The target is the CRISPR-associated endoribonuclease Cas2, from archaea.

Target sequence: MIKLYVVLAYDVQFNRTNIFKTFCRQYLTWVQNSVFEGELKPTQFTILKDTLEDMIIEGENVRIWAIEDKKMLQLTCIGDSTPEKSNFI

Starting nanobody, numbered sequentially along the chain: EVQLVESGGGVVQPGGSLRLSCVASRITLSNDAIAWYRQTPGNQRDWLATIIFGGAPFYADSVKGRFTVSRDNAKNTVYLQMNSLRPEDTALYYCRDKENDYWGQGTLVTVSS

Predicted starting complex, target first:
């Protein structure tokens, strides 16, 4: 089965961030701020894109990076924690 | 072959309520995302709400608080409960299977005084 590795970032109105986070968590893993990542089947990716397209209003945007071979993407993480992790303490 | 059929449209007075149904054949709605849209003549199709597998429904701001999406997996049916209807809600209402991009033929809702 071919899967896509997806990185997603949204920039939406402050009062709408929770609904976008709740939706994105159903498909992807939260990374930090409004950034999500994970592996999706092509059908899941289609649903993700189409639903975000429906949800977006004027002045908001979503950027999505998708790659078929995760090995071609080099992830480098610098630092020990995320802002969201520190908020739970 | 996947087939979606909307029903429940009709004529209603302002402030009234209607419940639309979207019945699917040959596809299990519990494994999919189903969305509701409406269209008036000469205008683009407007998104209203989406329900996805295992998740809470999401609504456009124009209908939030008045419309509710739910589903009955045993009947392979998604519902759109429309309350506090207004004349501007008059439109042809469609359901759509977002995974496969299948559309129903629509059901007409007319809100008139």
């Amino acid at each position: 089965m071919i899967k896509l590795y997806v990185v997603l970032a949204y920039d939406v109105q402050f009062n709408r961030t929770n609904i976008f986070k709740t939706f994105c968590r159903q498909y992807l893993t939260w990374v930090q701020n409004s950034v999500f990542e994970g592996e999706l089947k092509p059908t899941q990716f289609t649903i993700l894109k189409d639903t975000l397209e429906d949800m977006i209003i004027e002045g908001e945007n979503v950027r999505i990076w998708a790659i078929e071979d995760k090995k071609m993407l080099q992830l480098t993480c610098i630092g020990d924690s995320t802002p969201e992790k520190s908020n739970f303490i | 072959e996947v087939q979606l059929v909307e029903s429940g449209g009709g004529v209603v007075q302002p402030g009234g309520s209607l419940r639309l149904s979207c019945v699917a054949s040959r596809i299990t709605l519990s494994n999919d995302a189903i969305a509701w849209y409406r269209q008036t003549p000469g205008n683009q199709r407007d998104w209203l709400a989406t329900i996805i597998f295992g998740g809470a429904p999401f609504y456009a701001d124009s209908v939030k608080g008045r419309f509710t999406v739910s589903r009955d997996n045993a009947k392979n049916t998604v519902y759109l409960q429309m309350n506090s209807l207004r004349p501007e809600d008059t439109a042809l209402y469609y359901c759509r299977d977002k995974e496969n991009d299948y559309w129903g033929q629509g059901t007409l809702v007319t809100v008139s005084s």

All the structures and binding outcomes here come from computation, and none has been measured.

The first trial combines I52L in the binder's CDR2 with R96M and K98W in CDR3, and it ranks far lower than the starting design. Originally, I52 rests against target F23 and Q26, R96 forms a salt bridge with target D50, and K98 pairs with target D50 and D54. The variant has no reliable pose. Removing positive charges beside those aspartates is a plausible cause, though the substitutions cannot be separated.

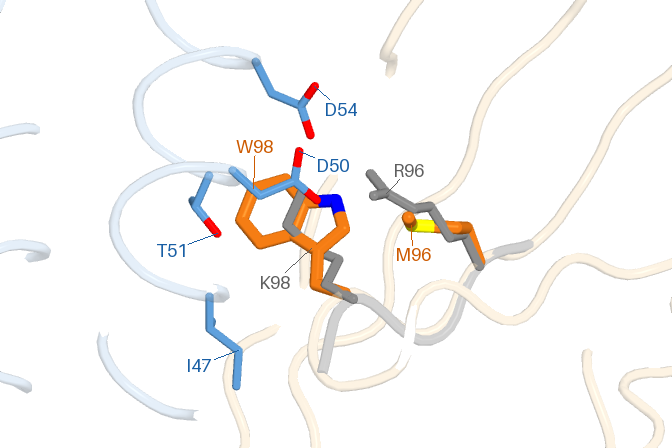
K98W and R96M overlaid on the earlier pose near target D50 and D54, with old side chains gray, new ones orange and target residues blue. These views use one predicted model apiece and draw its polar contacts as dashes; the text counts only contacts that most of the models share.

Trial 2 makes I52M and G54Q in CDR2 and E99Q in CDR3, and the predicted effect is strongly positive. M52 packs against target F23 and Y27, Q54 grazes target Q26, and Q99 keeps the glutamate's contacts with target T43 and I47. Binder F53 also gains target Y27, and binder F58 gains target T22. Broader packing may help, as may shedding a negative charge near an acidic patch, but no single substitution can take the credit. This becomes the working design.

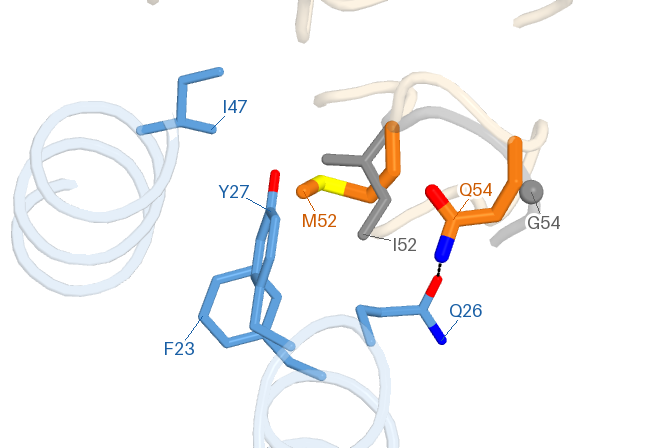
I52M and G54Q with target F23, Q26 and Y27.

Trial 3, T50L in CDR2, ranks worse than the working design. The threonine lightly touches target T51 and D54, whereas leucine reaches target F23. An added hydrophobic contact is evidently not enough, perhaps because a small polar residue fits this spot better. T50 stays.

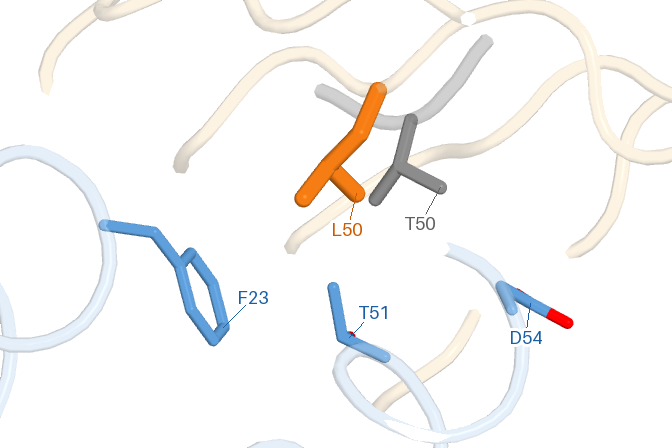
T50L with target F23, T51 and D54.

In trial 4, K98Q is predicted to destabilize the complex greatly. The lysine hydrogen-bonds to the backbone of target D50, lies against target T51 and forms a salt bridge with target D54. Glutamine can donate hydrogen bonds but has no charge, which may be why no dependable pose emerges.

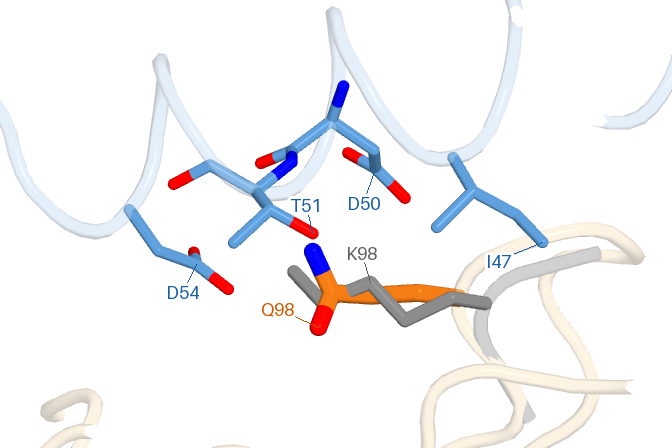
K98Q overlaid on the earlier pose near target D50, T51 and D54.

Trial 5 brings together N31D in CDR1 with T50N and A56Y in CDR2, and it ranks much lower. Binder position 31 loses its faint contact with target I47. N50 only brushes target T51, and Y56, despite its size, touches target Q26 as lightly as alanine does. Binder K98 even gains a hydrogen bond to target T51, so the contacts leave the large drop unexplained.

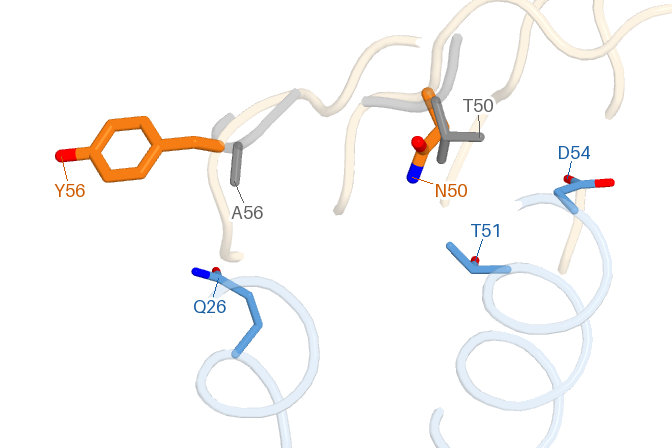
A56Y and T50N with target Q26, T51 and D54.

For K98R, in trial 6, the predicted effect is strongly negative. Arginine keeps the charge and the backbone hydrogen bond, but its salt bridge goes to target D50 instead of D54, and binder R96 loses its own bridge to D50. The two arginines may be competing for one carboxylate.

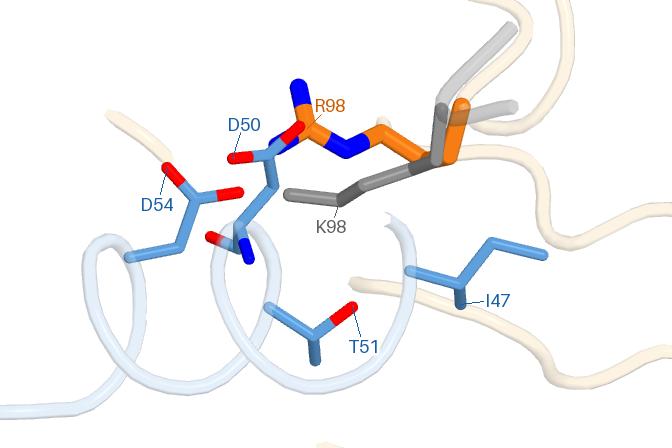
K98R with target D50, T51 and D54.

Trial 7 puts K98M at the same position and also ranks far worse, with no trustworthy pose. Methionine resembles lysine's flexible stem but lacks its charged tip, which suggests that packing cannot replace the pairing with the target's aspartates. The working design keeps K98.

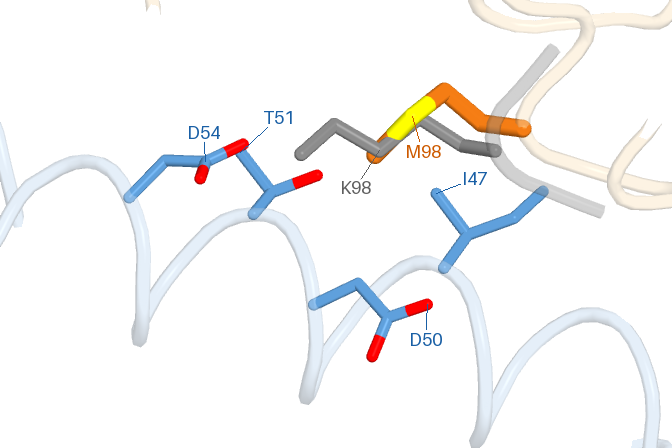
K98M with target D50, T51 and D54.

With F53L in CDR2, trial 8 ranks about the same as the working design. Phenylalanine packs against target Y27, while leucine makes only glancing contact with target Y27 and I47. The ring seems dispensable when another hydrophobic group replaces it, but with nothing gained, F53 remains.

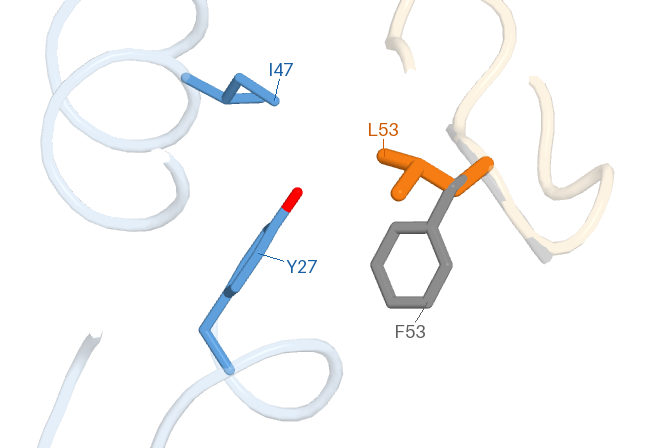
F53L with target Y27 and I47.

Trial 9 combines F53K, A56Q and R96Q, which together are predicted to destabilize the complex severely. Beforehand, F53 lies against target Y27, A56 skims target Q26 and R96 pairs with target D50. Afterwards, the binder cannot be placed with confidence. Either the lost salt bridge or the new charge at a hydrophobic contact could contribute.

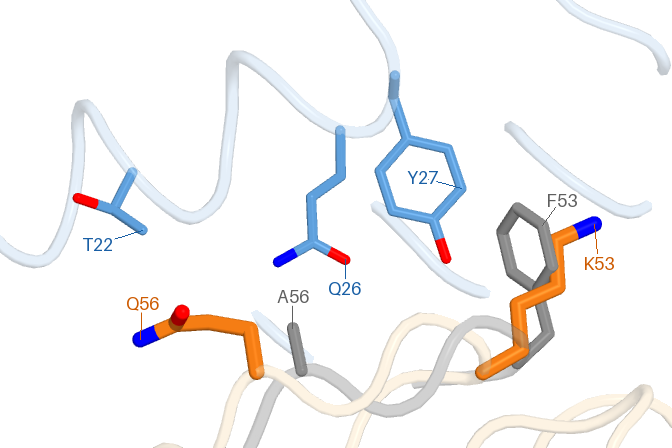
A56Q and F53K with target T22, Q26 and Y27.

In trial 10, D32V in CDR1 joins M52Y and Q54V, and the design ranks far lower. D32 and Q54 have only marginal contacts, with target I47 and Q26 respectively, while M52 sits against target F23 and Y27. A rigid tyrosine might crowd those rings, but the variant's pose is too uncertain to tell.

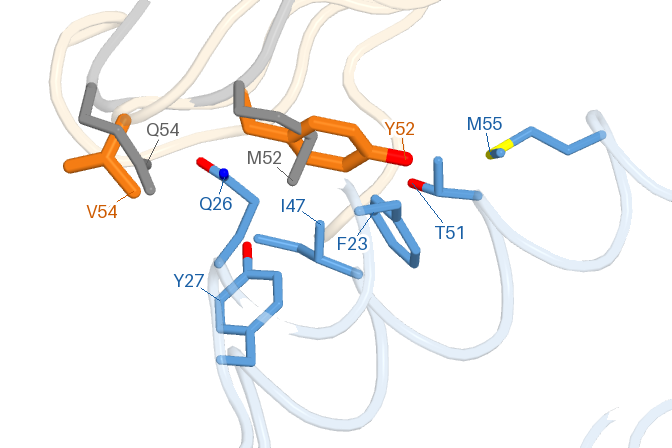
M52Y and Q54V overlaid on the earlier pose near target F23, Q26 and Y27.

Trial 11 is A33G in CDR1, and its predicted effect is large and negative. The alanine's light touch on target I47 disappears, and binder F53 comes off target Y27. Binder K98 trades packing on target T51 for a hydrogen bond. Without that methyl group, a more flexible backbone may support the neighbouring loops less well. A33 is kept.

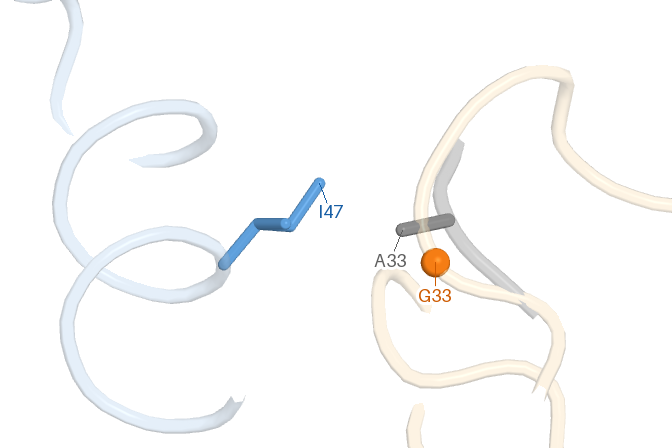
A33G beside target I47.

Q54N, in trial 12, is predicted to stabilize the complex. Where glutamine merely grazes target Q26, asparagine forms a hydrogen bond with it, and binder M52 now packs against Q26 too. The amide is the same, so the shorter side chain probably positions it better. N54 enters the working design.

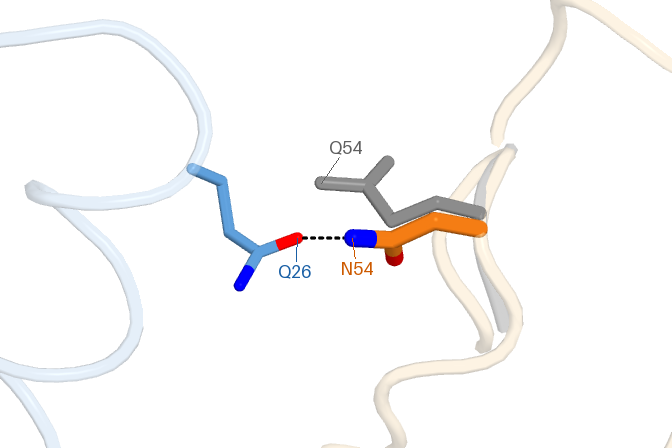
Q54N beside target Q26.

Trial 13 makes K98R in this new background, and it ranks lower. This time arginine bridges both target D50 and D54, as the lysine does, yet binder R96 again loses D50. That repeated loss supports the idea that arginine interferes with its neighbour, and lysine stays.

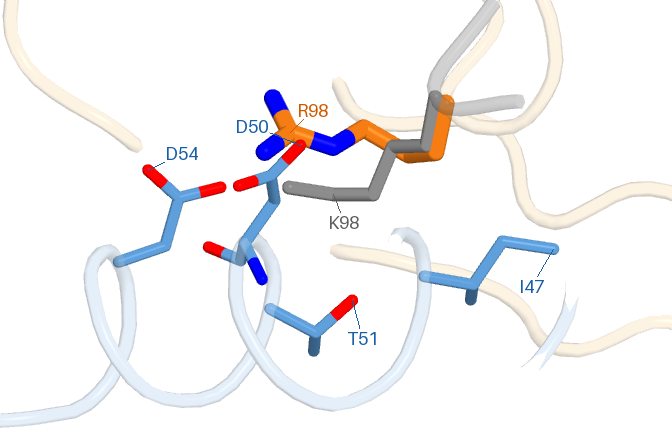
K98R with target I47, D50, T51 and D54.

Trial 14 applies A33M, F53L and F58H, and ranks much worse, without a credible pose. In the working design, F58 in CDR2 covers target I19, T22, F23 and Q26, a largely hydrophobic patch that may suit histidine poorly. Methionine could also be too bulky beside target I47. F53L was neutral alone in an earlier background, so suspicion falls on the other two substitutions.

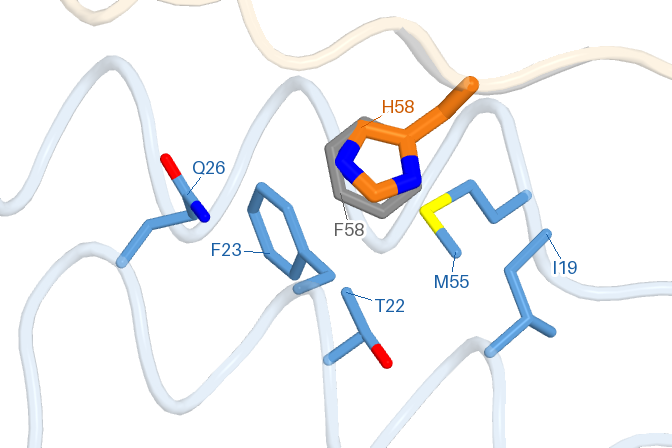
F58H overlaid on the earlier pose near target I19, T22, F23 and Q26.

The predicted effect of N54L, in trial 15, is negative. Leucine is close to asparagine in size but cannot make its hydrogen bond to target Q26. Binder M52 also loses Q26 and binder F58 loses target I19. New packing by binder T50 on target T51 and binder A56 on target Q26 apparently fails to compensate, so N54 is retained.

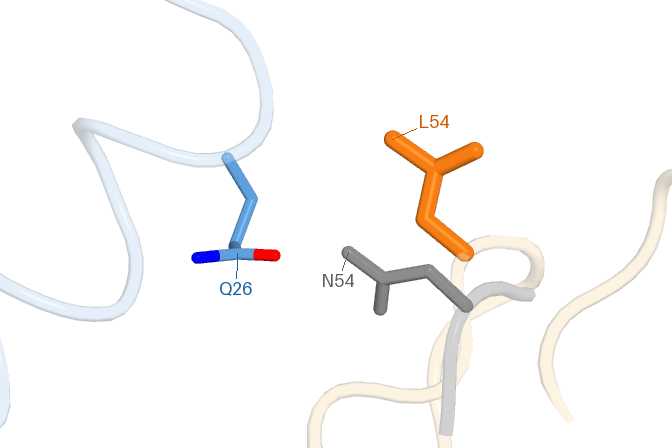
N54L beside target Q26.

Trial 16, F53Y, leaves the ranking essentially unchanged. Tyrosine preserves the packing against target Y27 and adds a hydrogen bond to the backbone of target Q26. That bond may only repay the cost of taking the hydroxyl out of water. The working design keeps phenylalanine.

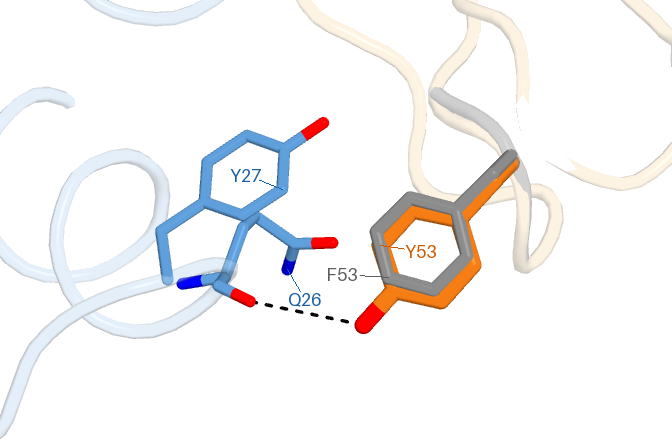
F53Y with target Q26 and Y27.

In trial 17, M52I restores the original residue and ranks higher. Isoleucine keeps target Q26 and Y27 but gives up target F23, while binder K98 regains its hydrogen bond to the backbone of target D50. A stiffer, branched side chain may settle the loop now that N54 is present, though the contacts do not clearly explain the gain. The substitution is kept.

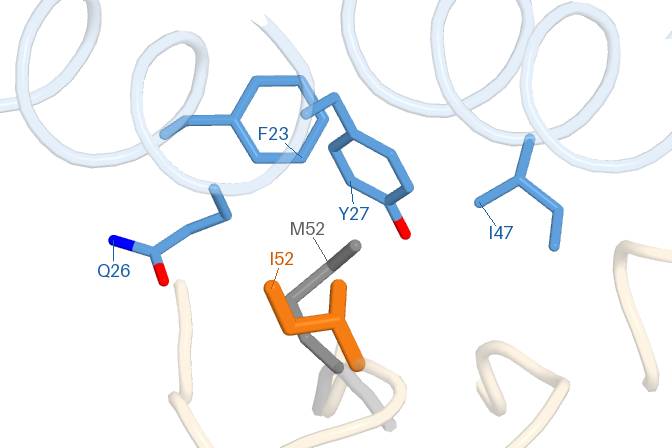
M52I with target F23, Q26 and Y27.

This design is the best overall. It ranks far above the start, has a confidently predicted interface, and differs from the original only by G54N and E99Q.

Final sequence: EVQLVESGGGVVQPGGSLRLSCVASRITLSNDAIAWYRQTPGNQRDWLATIIFNGAPFYADSVKGRFTVSRDNAKNTVYLQMNSLRPEDTALYYCRDKQNDYWGQGTLVTVSS

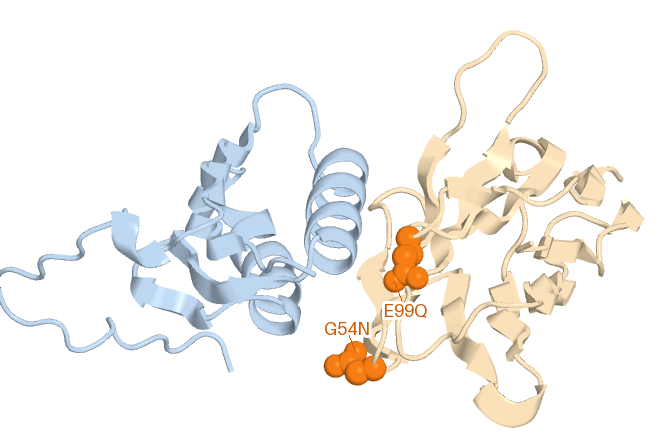
The final complex, with the target pale blue, the binder pale orange and side chains that differ from the start as orange spheres.

On this helical face of Cas2, the predictions favor positive charge against the target's aspartates: binder R96 for D50, and binder K98 for both D50 and D54. They favor hydrophobic side chains on the neighbouring patch, with binder F58 over target I19, T22 and F23, and binder I52 and F53 against target Q26 and Y27. Leucine or tyrosine also appears tolerated at binder position 53. Target Q26 is best met by the short amide of binder N54, and target I47 by binder A33 and Q99, although Q99 is never tested alone.

The framework also contributes in the model, with binder Y37 hydrogen-bonding to target D54, binder W47 packing against target D54 and M55, and binder D61 pairing with target R16. None of these is varied.

The predictions argue against replacing binder K98, even with arginine, against glycine at binder position 33, and against leucine at binder positions 50 and 54. An extra contact does not reliably improve predicted binding, especially when it costs a neighbouring residue its partner.